Designing a nanobody against a winged helix-turn-helix protein

The target is a winged helix-turn-helix domain-containing protein from an Actinomycetes bacterium.

Target sequence: MDGQSAELTPTEFKLLYTLAQQPGRVATRDELLQKIWGRRETHRDRTVDVFVGRLRDKIDRRASKHTFVQTRYGVGYKLEAVPK

Starting nanobody, numbered sequentially: QVQLVESGGGLVQPGGSLRLSCAASGFTSIFPLTNWYRQVPGQGLEWVTSINSGDNINYADSVKGRFTVSRDNPKSTVSLQMNSLKPEDTGVYYCMAFDDGGTFALHWGQGTQVTVSS

Structure prediction before any mutation:
């Protein structure tokens, strides 16, 4: 935002890209795991959570006025601009 | 160096039209997913629309039927046709694009002001 750029790894890019296809819609952790890693959620699978954390470090922590990657606890994640 | 430059903003009366453009320069690849966002003064940033390279388009409910996004790949531009404009559409409009040609990066433009006022 504000003419800034953020470089992402291929997996981080795919995660953000997937969320950006339907902004404001909660994508479940299982849905994201299937779309990005090609598998179903299993017990203690924290892969999506780890990559969301990396996305937040690159996108939300650098944004001056908003965060973009939002958590719906117990469900999943969405892309939605929220004032800091 | 990759840049996105918005243009076409201005002052228009309610019910009027504007056409915004988002021009890319320095890209090493095609735009796979381009978004328009708007910032209303004193409010948050609102997603407006998206278009990908396969012409899958999504609109925010607040603009459906009034705004049309389109892409011209040879010119590396994405356009936003805004019709039936309302005072509530006033804001700074930003484009944002995902670049997957060599490095995976997210780019934002600097914004263009749209003011809808009598």
């Amino acid at each position: 935002m504000d003419g800034q750029s953020a470089e992402l790894t291929p997996t981080e890019f795919k995660l953000l890209y997937t969320l950006a296809q339907q902004p404001g819609r909660v994508a479940t952790r299982d849905e994201l795991l299937q779309k990005i890693w090609g598998r179903r959620e299993t017990h203690r699978d924290r892969t999506v959570d780890v990559f969301v954390g990396r996305l937040r470090d690159k996108i939300d922590r650098r944004a001056s006025k908003h965060t973009f990657v939002q958590t719906r606890y117990g469900v999943g994640y969405k892309l939605e601009a929220v004032p800091k | 160096q990759v840049q996105l430059v918005e243009s076409g903003g201005g002052l228009v009366q309610p019910g009027g039209s504007l056409r915004l453009s988002c021009a890319a320069s320095g890209f090493t690849s095609i735009f796979p997913l381009t978004n328009w966002y708007r910032q209303v003064p004193g409010q948050g940033l609102e997603w407006v629309t998206s278009i990908n390279s396969g012409d899958n388009i999504n609109y925010a409910d607040s603009v459906k039927g009034r705004f049309t996004v389109s892409r011209d790949n040879p010119k590396s531009t994405v356009s936003l046709q805004m019709n039936s404009l309302k005072p509530e559409d006033t804001g700074v409009y930003y484009c944002m694009a995902f670049d997957d040609g060599g490095t995976f990066a997210l780019h934002w433009g600097q914004g263009t002001q749209v003011t809808v006022s009598s």

All structures and binding outcomes here are computed, and none has been measured.

Problem: Step 1 makes L33I in the binder's CDR1 loop, with F98V and T103S in CDR3. The reference, meaning the best design so far, is the starting nanobody, which cannot be placed reliably on the target, so its contacts are unknown. Does reshaping one side chain and shrinking two help?

Solution: Predicted affinity decreases, and the mutations are dropped. Isoleucine and valine branch next to the backbone and may fit poorly, but no single mutation can be blamed.

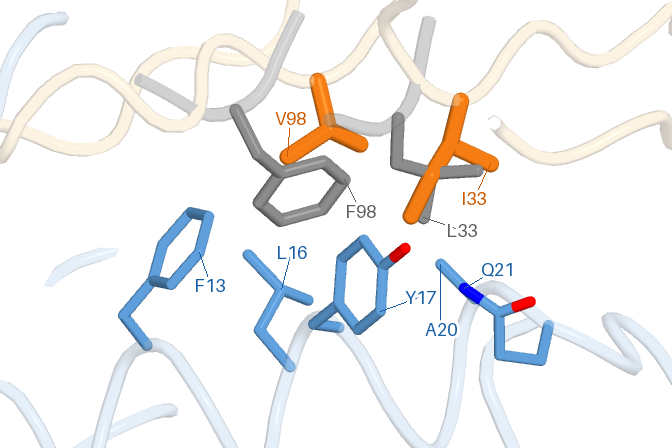
Binder mutations F98V and L33I near target F13, L16, Y17 and A20, with old side chains gray, new ones orange and target residues blue. Here and below, any dashes link polar atoms that lie close in one sampled model; a bond that most other predictions lack is treated as absent in the text.

Problem: Step 2 tries P32Y in the binder's CDR1. What follows when a rigid proline, its partners unknown, becomes a large aromatic residue?

Solution: Predicted affinity hardly moves, so proline stays. Tyrosine offers a ring and a hydroxyl, yet no dependable binding mode emerges.

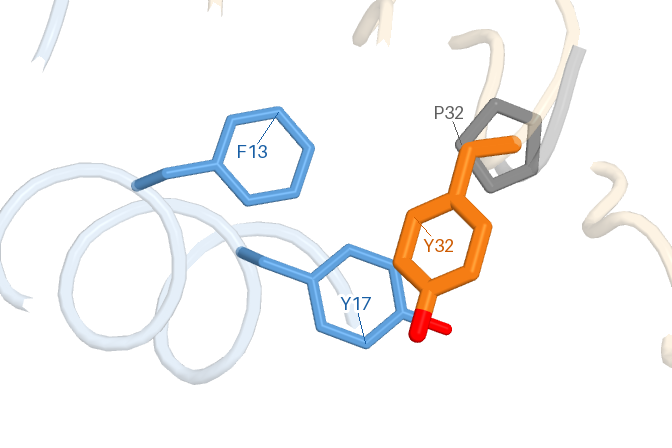
Binder mutation P32Y beside target F13 and Y17.

Problem: Step 3 pairs L106V with H107T in the binder's CDR3. Do smaller side chains suit these neighbours?

Solution: There is no real change in predicted affinity, and neither is kept. The binder's placement remains uncertain.

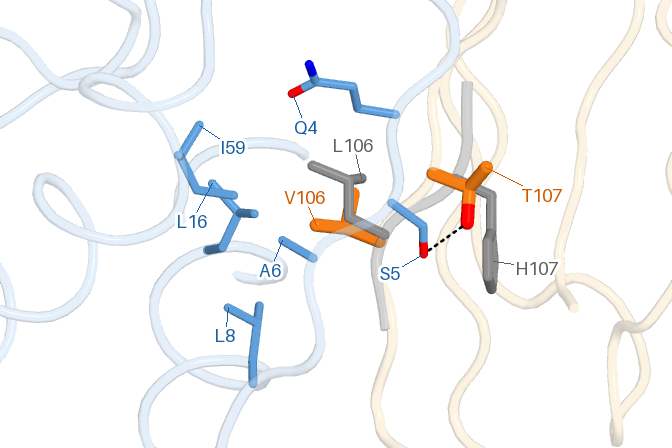
Binder mutations L106V and H107T near target S5, A6, L16 and I59.

Problem: Step 4 makes two hydrophobic binder residues polar, through I57T in CDR2 and L106Q. How does the design respond?

Solution: Its predicted affinity decreases, and the reference stands. Losing hydrophobic surface could be the cost, though there are no trustworthy contacts to confirm it.

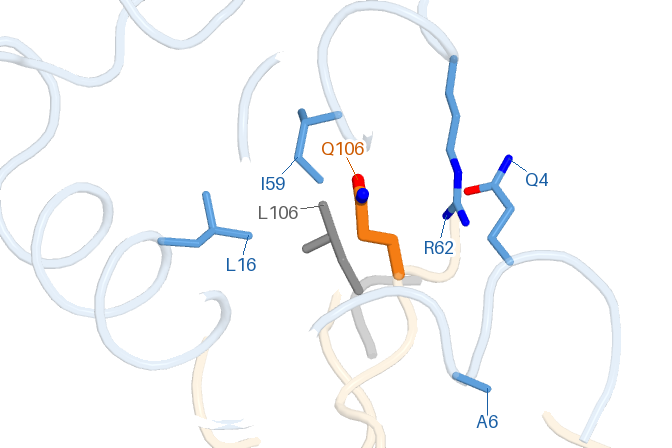
Binder mutation L106Q near target A6, L16, I59 and R62.

Problem: Step 5 combines L33I with L106P. What comes of reshaping one binder leucine and turning another into proline?

Solution: The pair decreases predicted affinity and is discarded. Proline restricts the backbone and removes its hydrogen-bond donor, a possible penalty that cannot be separated from the effect of L33I.

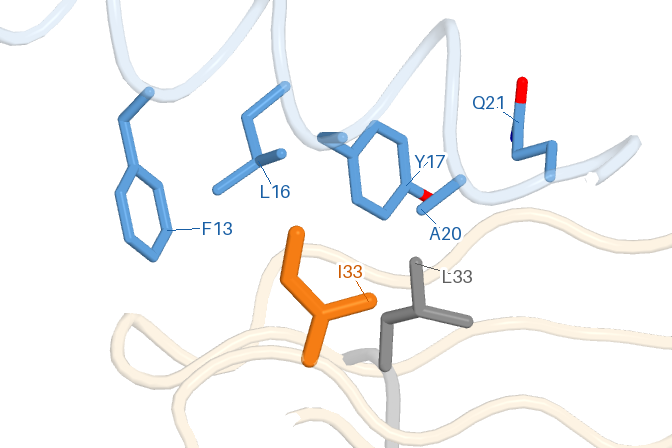
Binder mutation L33I near target F13, Y17, A20 and Q21.

Problem: Step 6 adds a hydroxyl to a ring in the binder's CDR3, through F104Y. Does it matter?

Solution: Predicted affinity is about the same, and phenylalanine remains. The variant still has no clear position on the target.

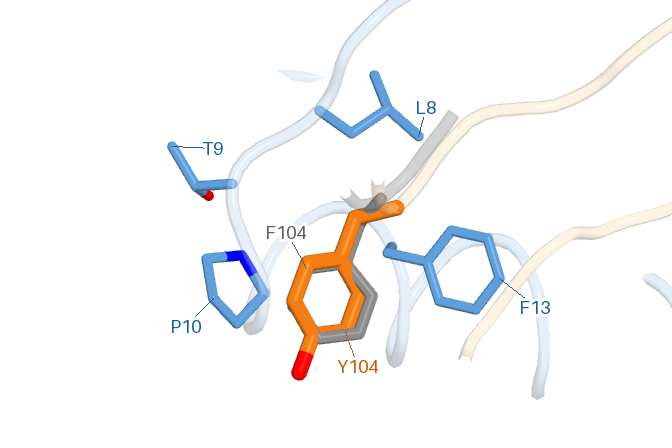
Binder mutation F104Y beside target L8, T9, P10 and F13.

Problem: Step 7 gives the binder N58V in CDR2 and L106F. Is more hydrophobic surface useful here?

Solution: Predicted affinity decreases, so both are left behind. Hydrophobicity alone seems insufficient, though the modelled complex is too uncertain to show why.

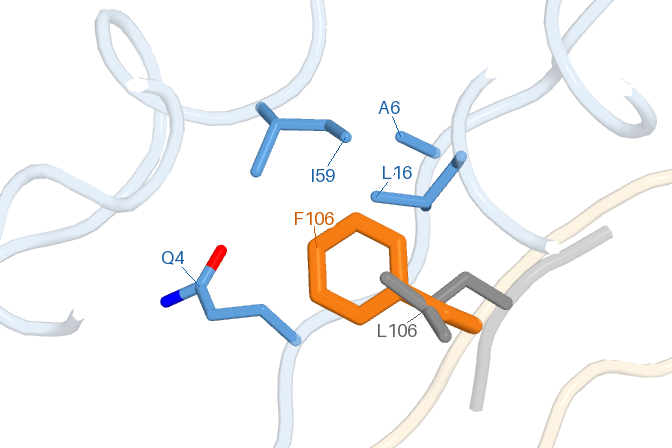
Binder mutation L106F near target Q4, A6, L16 and I59.

Problem: Step 8 makes H107Y alone. How does the binder take a larger ring at this CDR3 position?

Solution: With tyrosine, predicted affinity decreases, so histidine is retained. The loss belongs to this one mutation, but no reliable contacts explain it.

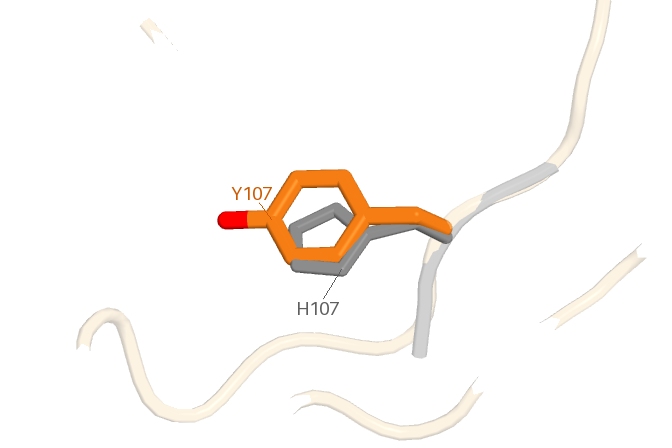
Binder mutation H107Y, with the old binder laid onto the new pose and no target residue close enough to draw.

Problem: Step 9 brings L33T, D99S and L106I to the binder. What is the effect of a more polar CDR1, along with a lost charge and a shifted branch in CDR3?

Solution: Together they decrease predicted affinity, leaving the starting nanobody as the reference. Without a credible complex, the cause stays open.

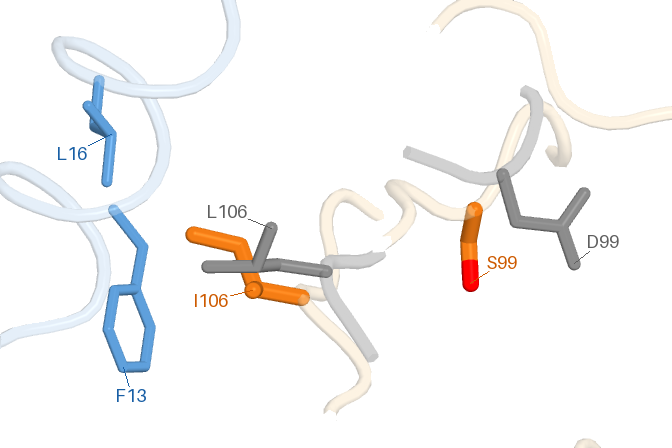
Binder mutations L106I and D99S near target F13 and L16, with the old binder laid onto the new pose.

Problem: Step 10 tries P32F. Does a purely hydrophobic ring in the binder's CDR1 behave differently from tyrosine?

Solution: Predicted affinity again stays level, and the mutation is not adopted. Neither ring settles the binder onto a site.

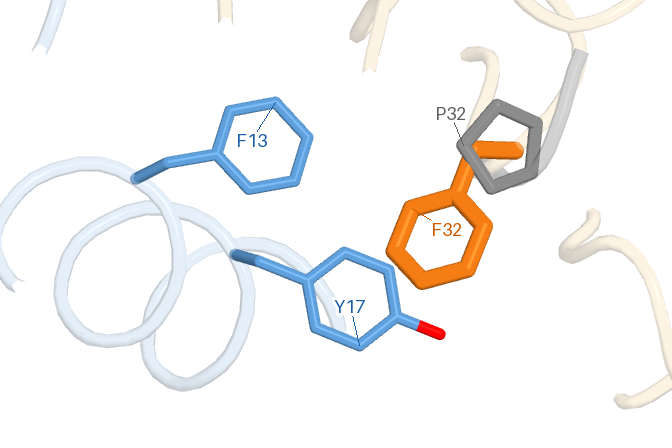
Binder mutation P32F beside target F13 and Y17.

Problem: Step 11 makes F98L in the binder's CDR3, where the ring has no established partners. What does a smaller, more flexible hydrophobic side chain do?

Solution: Predicted affinity increases, and this design becomes the reference. A well-defined complex appears, with binder L98 against F13, L16 and Y17 on a target helix. Leucine plausibly fits a hydrophobic patch where phenylalanine is too bulky. Valine, tried with other mutations in step 1, may be too short or badly shaped.

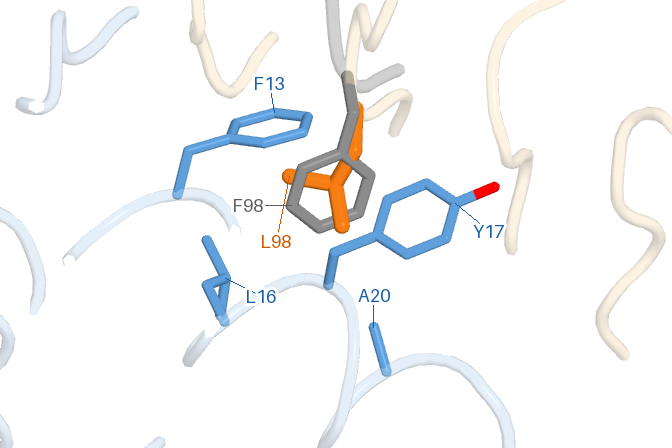
Binder mutation F98L near target F13, L16, Y17 and A20.

Problem: Step 12 tries L106H. Binder L106 rests against target L16, and its backbone hydrogen-bonds to that of A6 in a target strand. Can histidine take over?

Solution: Predicted affinity decreases sharply, and leucine stays. The binder no longer has a definite placement, probably because a polar ring is costly to bury against a hydrophobic surface.

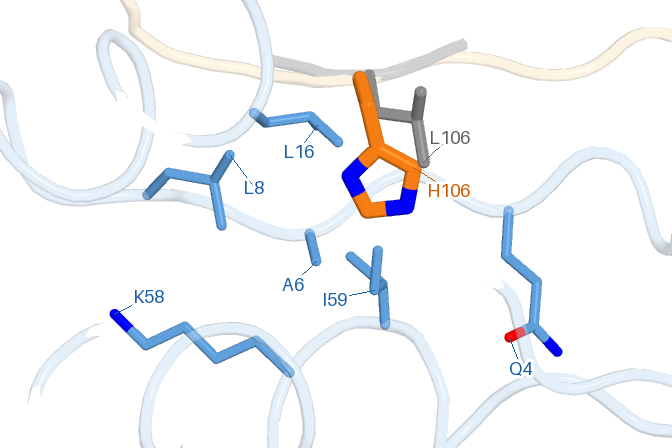
Binder mutation L106H near target A6, L8, L16 and I59.

Problem: Step 13 combines N58R and L106M. Binder N58 hydrogen-bonds to the backbone of target Q21, while binder L106 meets target A6 and L16. How do longer side chains fare?

Solution: Predicted affinity increases, and both join the reference. Binder R58 lies against target Q22, and binder M106 touches target L16 and I59, although the two earlier hydrogen bonds are not seen. Flexible methionine may reach further across the hydrophobic patch, but arginine could also account for the gain.

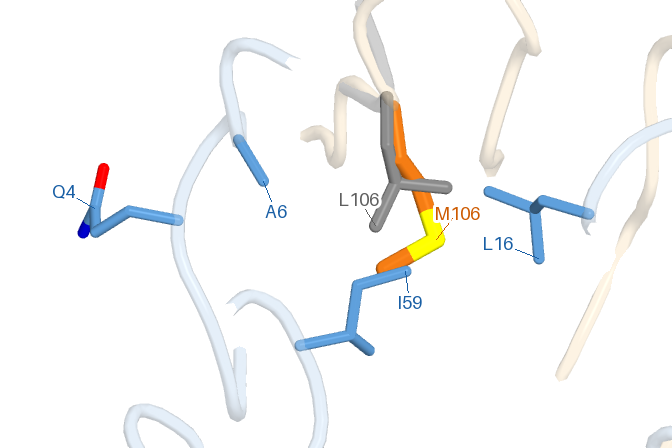
Binder mutation L106M near target Q4, A6, L16 and I59.

Problem: Step 14 makes P32A. Binder P32 has no consistent contact with the target, so what should we expect from alanine?

Solution: Predicted affinity increases greatly, and the mutation is carried forward. Binder A32 nestles against target F13 and Y17, and binder F104 gains contact with target L8. Removing proline's constraint may let CDR1 settle against the helix. Tyrosine and phenylalanine brought no gain, so small size may matter too, though they were tried before the binder had a defined site.

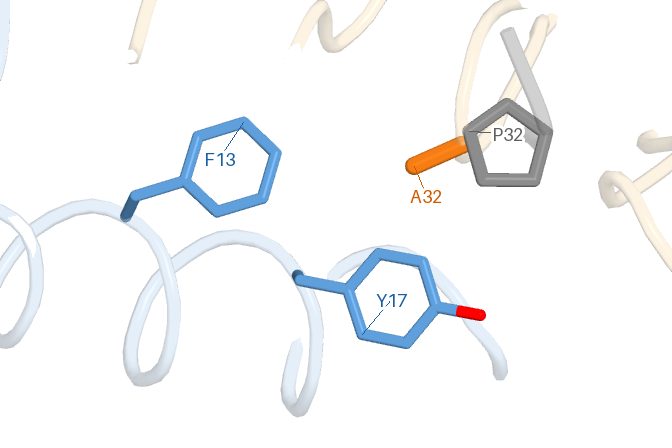
Binder mutation P32A beside target F13 and Y17.

Problem: Step 15 pairs L33N with F104W. Binder L33 contacts target Y17 and A20. Binder F104 sits against target L8, P10 and F13, and shares a backbone hydrogen bond with that L8. What do an amide and a larger ring bring?

Solution: They bring a steep decrease in predicted affinity and are rejected. The complex becomes uncertain. Asparagine may give up hydrophobic packing, tryptophan may crowd its site, or both.

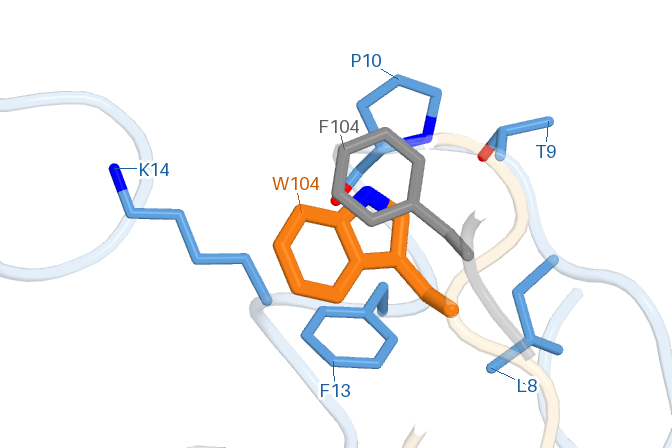
Binder mutation F104W near target L8, P10, F13 and K14, with the variant laid onto the earlier design's pose.

Problem: Step 16 makes N35Q in CDR1, with D99E and D100W in CDR3. Binder N35 only grazes target A20 and P23. Target F13 is brushed by binder D99 and contacted more fully by binder D100. What happens when all three grow?

Solution: Predicted affinity increases, and all three enter the reference. Binder Q35 hydrogen-bonds to the backbone of target A20. Binder W100 lies against target F13, which binder E99 still only skims, and binder T103 gains contact with target E7. Glutamine's extra reach and an aromatic partner for F13 are both plausible reasons, but neither is tested alone.

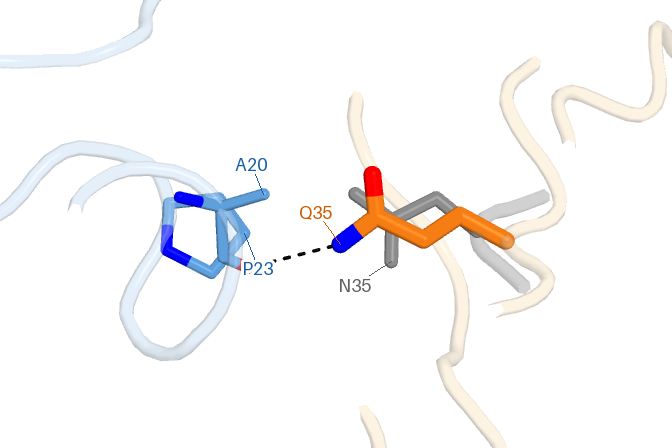
Binder mutation N35Q beside target A20 and P23.

Problem: Step 17 returns to F104Y, now with binder F104 seated against target L8, P10 and F13. Does the hydroxyl count in this setting?

Solution: Predicted affinity is essentially unchanged, and the reference keeps phenylalanine. Tyrosine preserves the packing and the backbone bond to target L8, suggesting that the shared ring does the work. A backbone hydrogen bond also appears between binder G109 and target D2, without evident benefit.

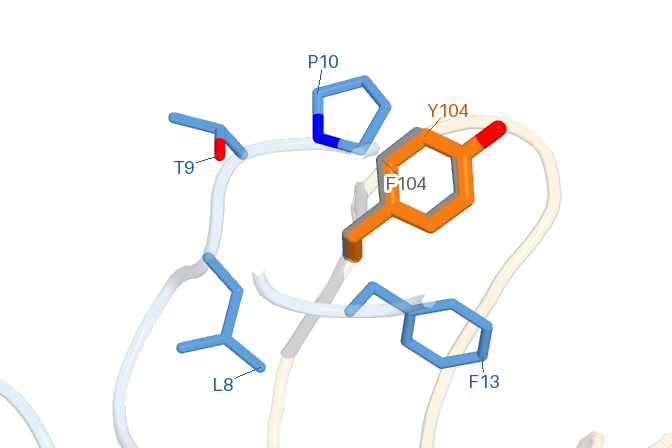
Binder mutation F104Y near target L8, T9, P10 and F13.

Problem: Step 18 tries L98I, where binder L98 meets target F13, L16 and Y17. Are the two isomers interchangeable?

Solution: Predicted affinity decreases drastically, so leucine is kept. The binder loses its clear placement. Size and hydrophobicity are much the same, which points to shape: isoleucine, like the valine tried earlier, branches next to the backbone and may not fit here.

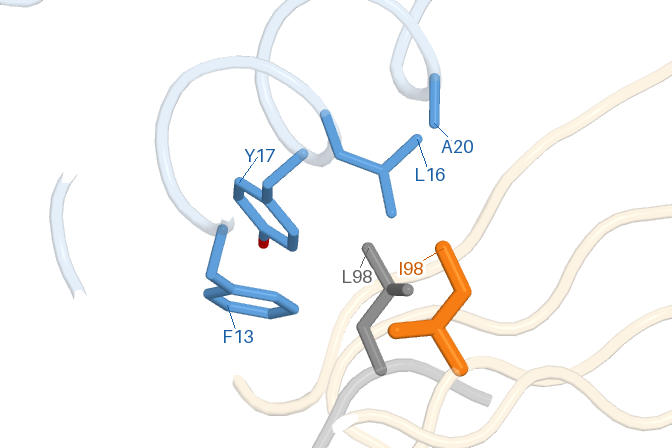
Binder mutation L98I near target F13, L16, Y17 and A20.

The best design overall comes from step 16. It carries P32A, N35Q, N58R, F98L, D99E, D100W and L106M, and its predicted affinity is far above that of the start.

Final sequence: QVQLVESGGGLVQPGGSLRLSCAASGFTSIFALTQWYRQVPGQGLEWVTSINSGDNIRYADSVKGRFTVSRDNPKSTVSLQMNSLKPEDTGVYYCMALEWGGTFAMHWGQGTQVTVSS

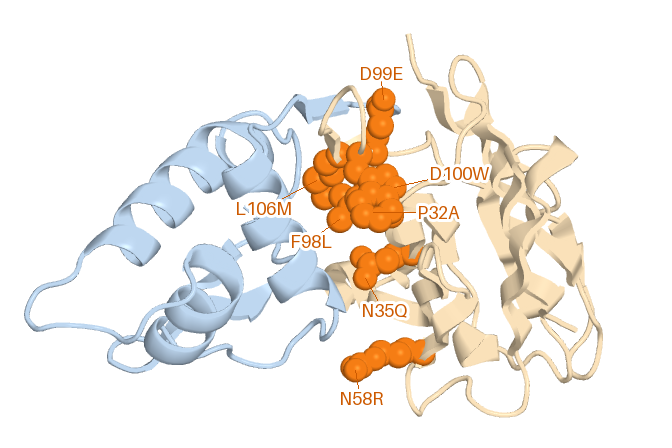
The whole final complex, with the target pale blue, the binder pale orange and side chains that differ from the start as orange spheres.

What, then, does this target want? The predictions favor closely fitted hydrophobic side chains over its helical residues F13, L16, Y17 and A20. On the binder, leucine at 98 and alanine at 32 have the clearest support, each from a single mutation. Binder L33, W100 and F104 extend that surface, and M106 reaches target L16 and I59.

Hydrogen bonds surround this core in the final model. The backbones of binder F104, M106, W108 and G109 pair with those of target L8, A6, Q4 and G3, respectively. The long polar side chains of binder Q35 and R58 reach the target backbone at A20 and Q21, and binder H107 bonds to target S5. The binder's framework adds packing, with L45, Y94 and W108 on target M1, and W47 on target P23.

The predictions disfavor isoleucine or phenylalanine at binder position 98, histidine at 106 and, in the starting design, tyrosine at 107. Every variant replacing binder L33 also loses predicted affinity, including the one with F104W, although those mutations are never tested alone.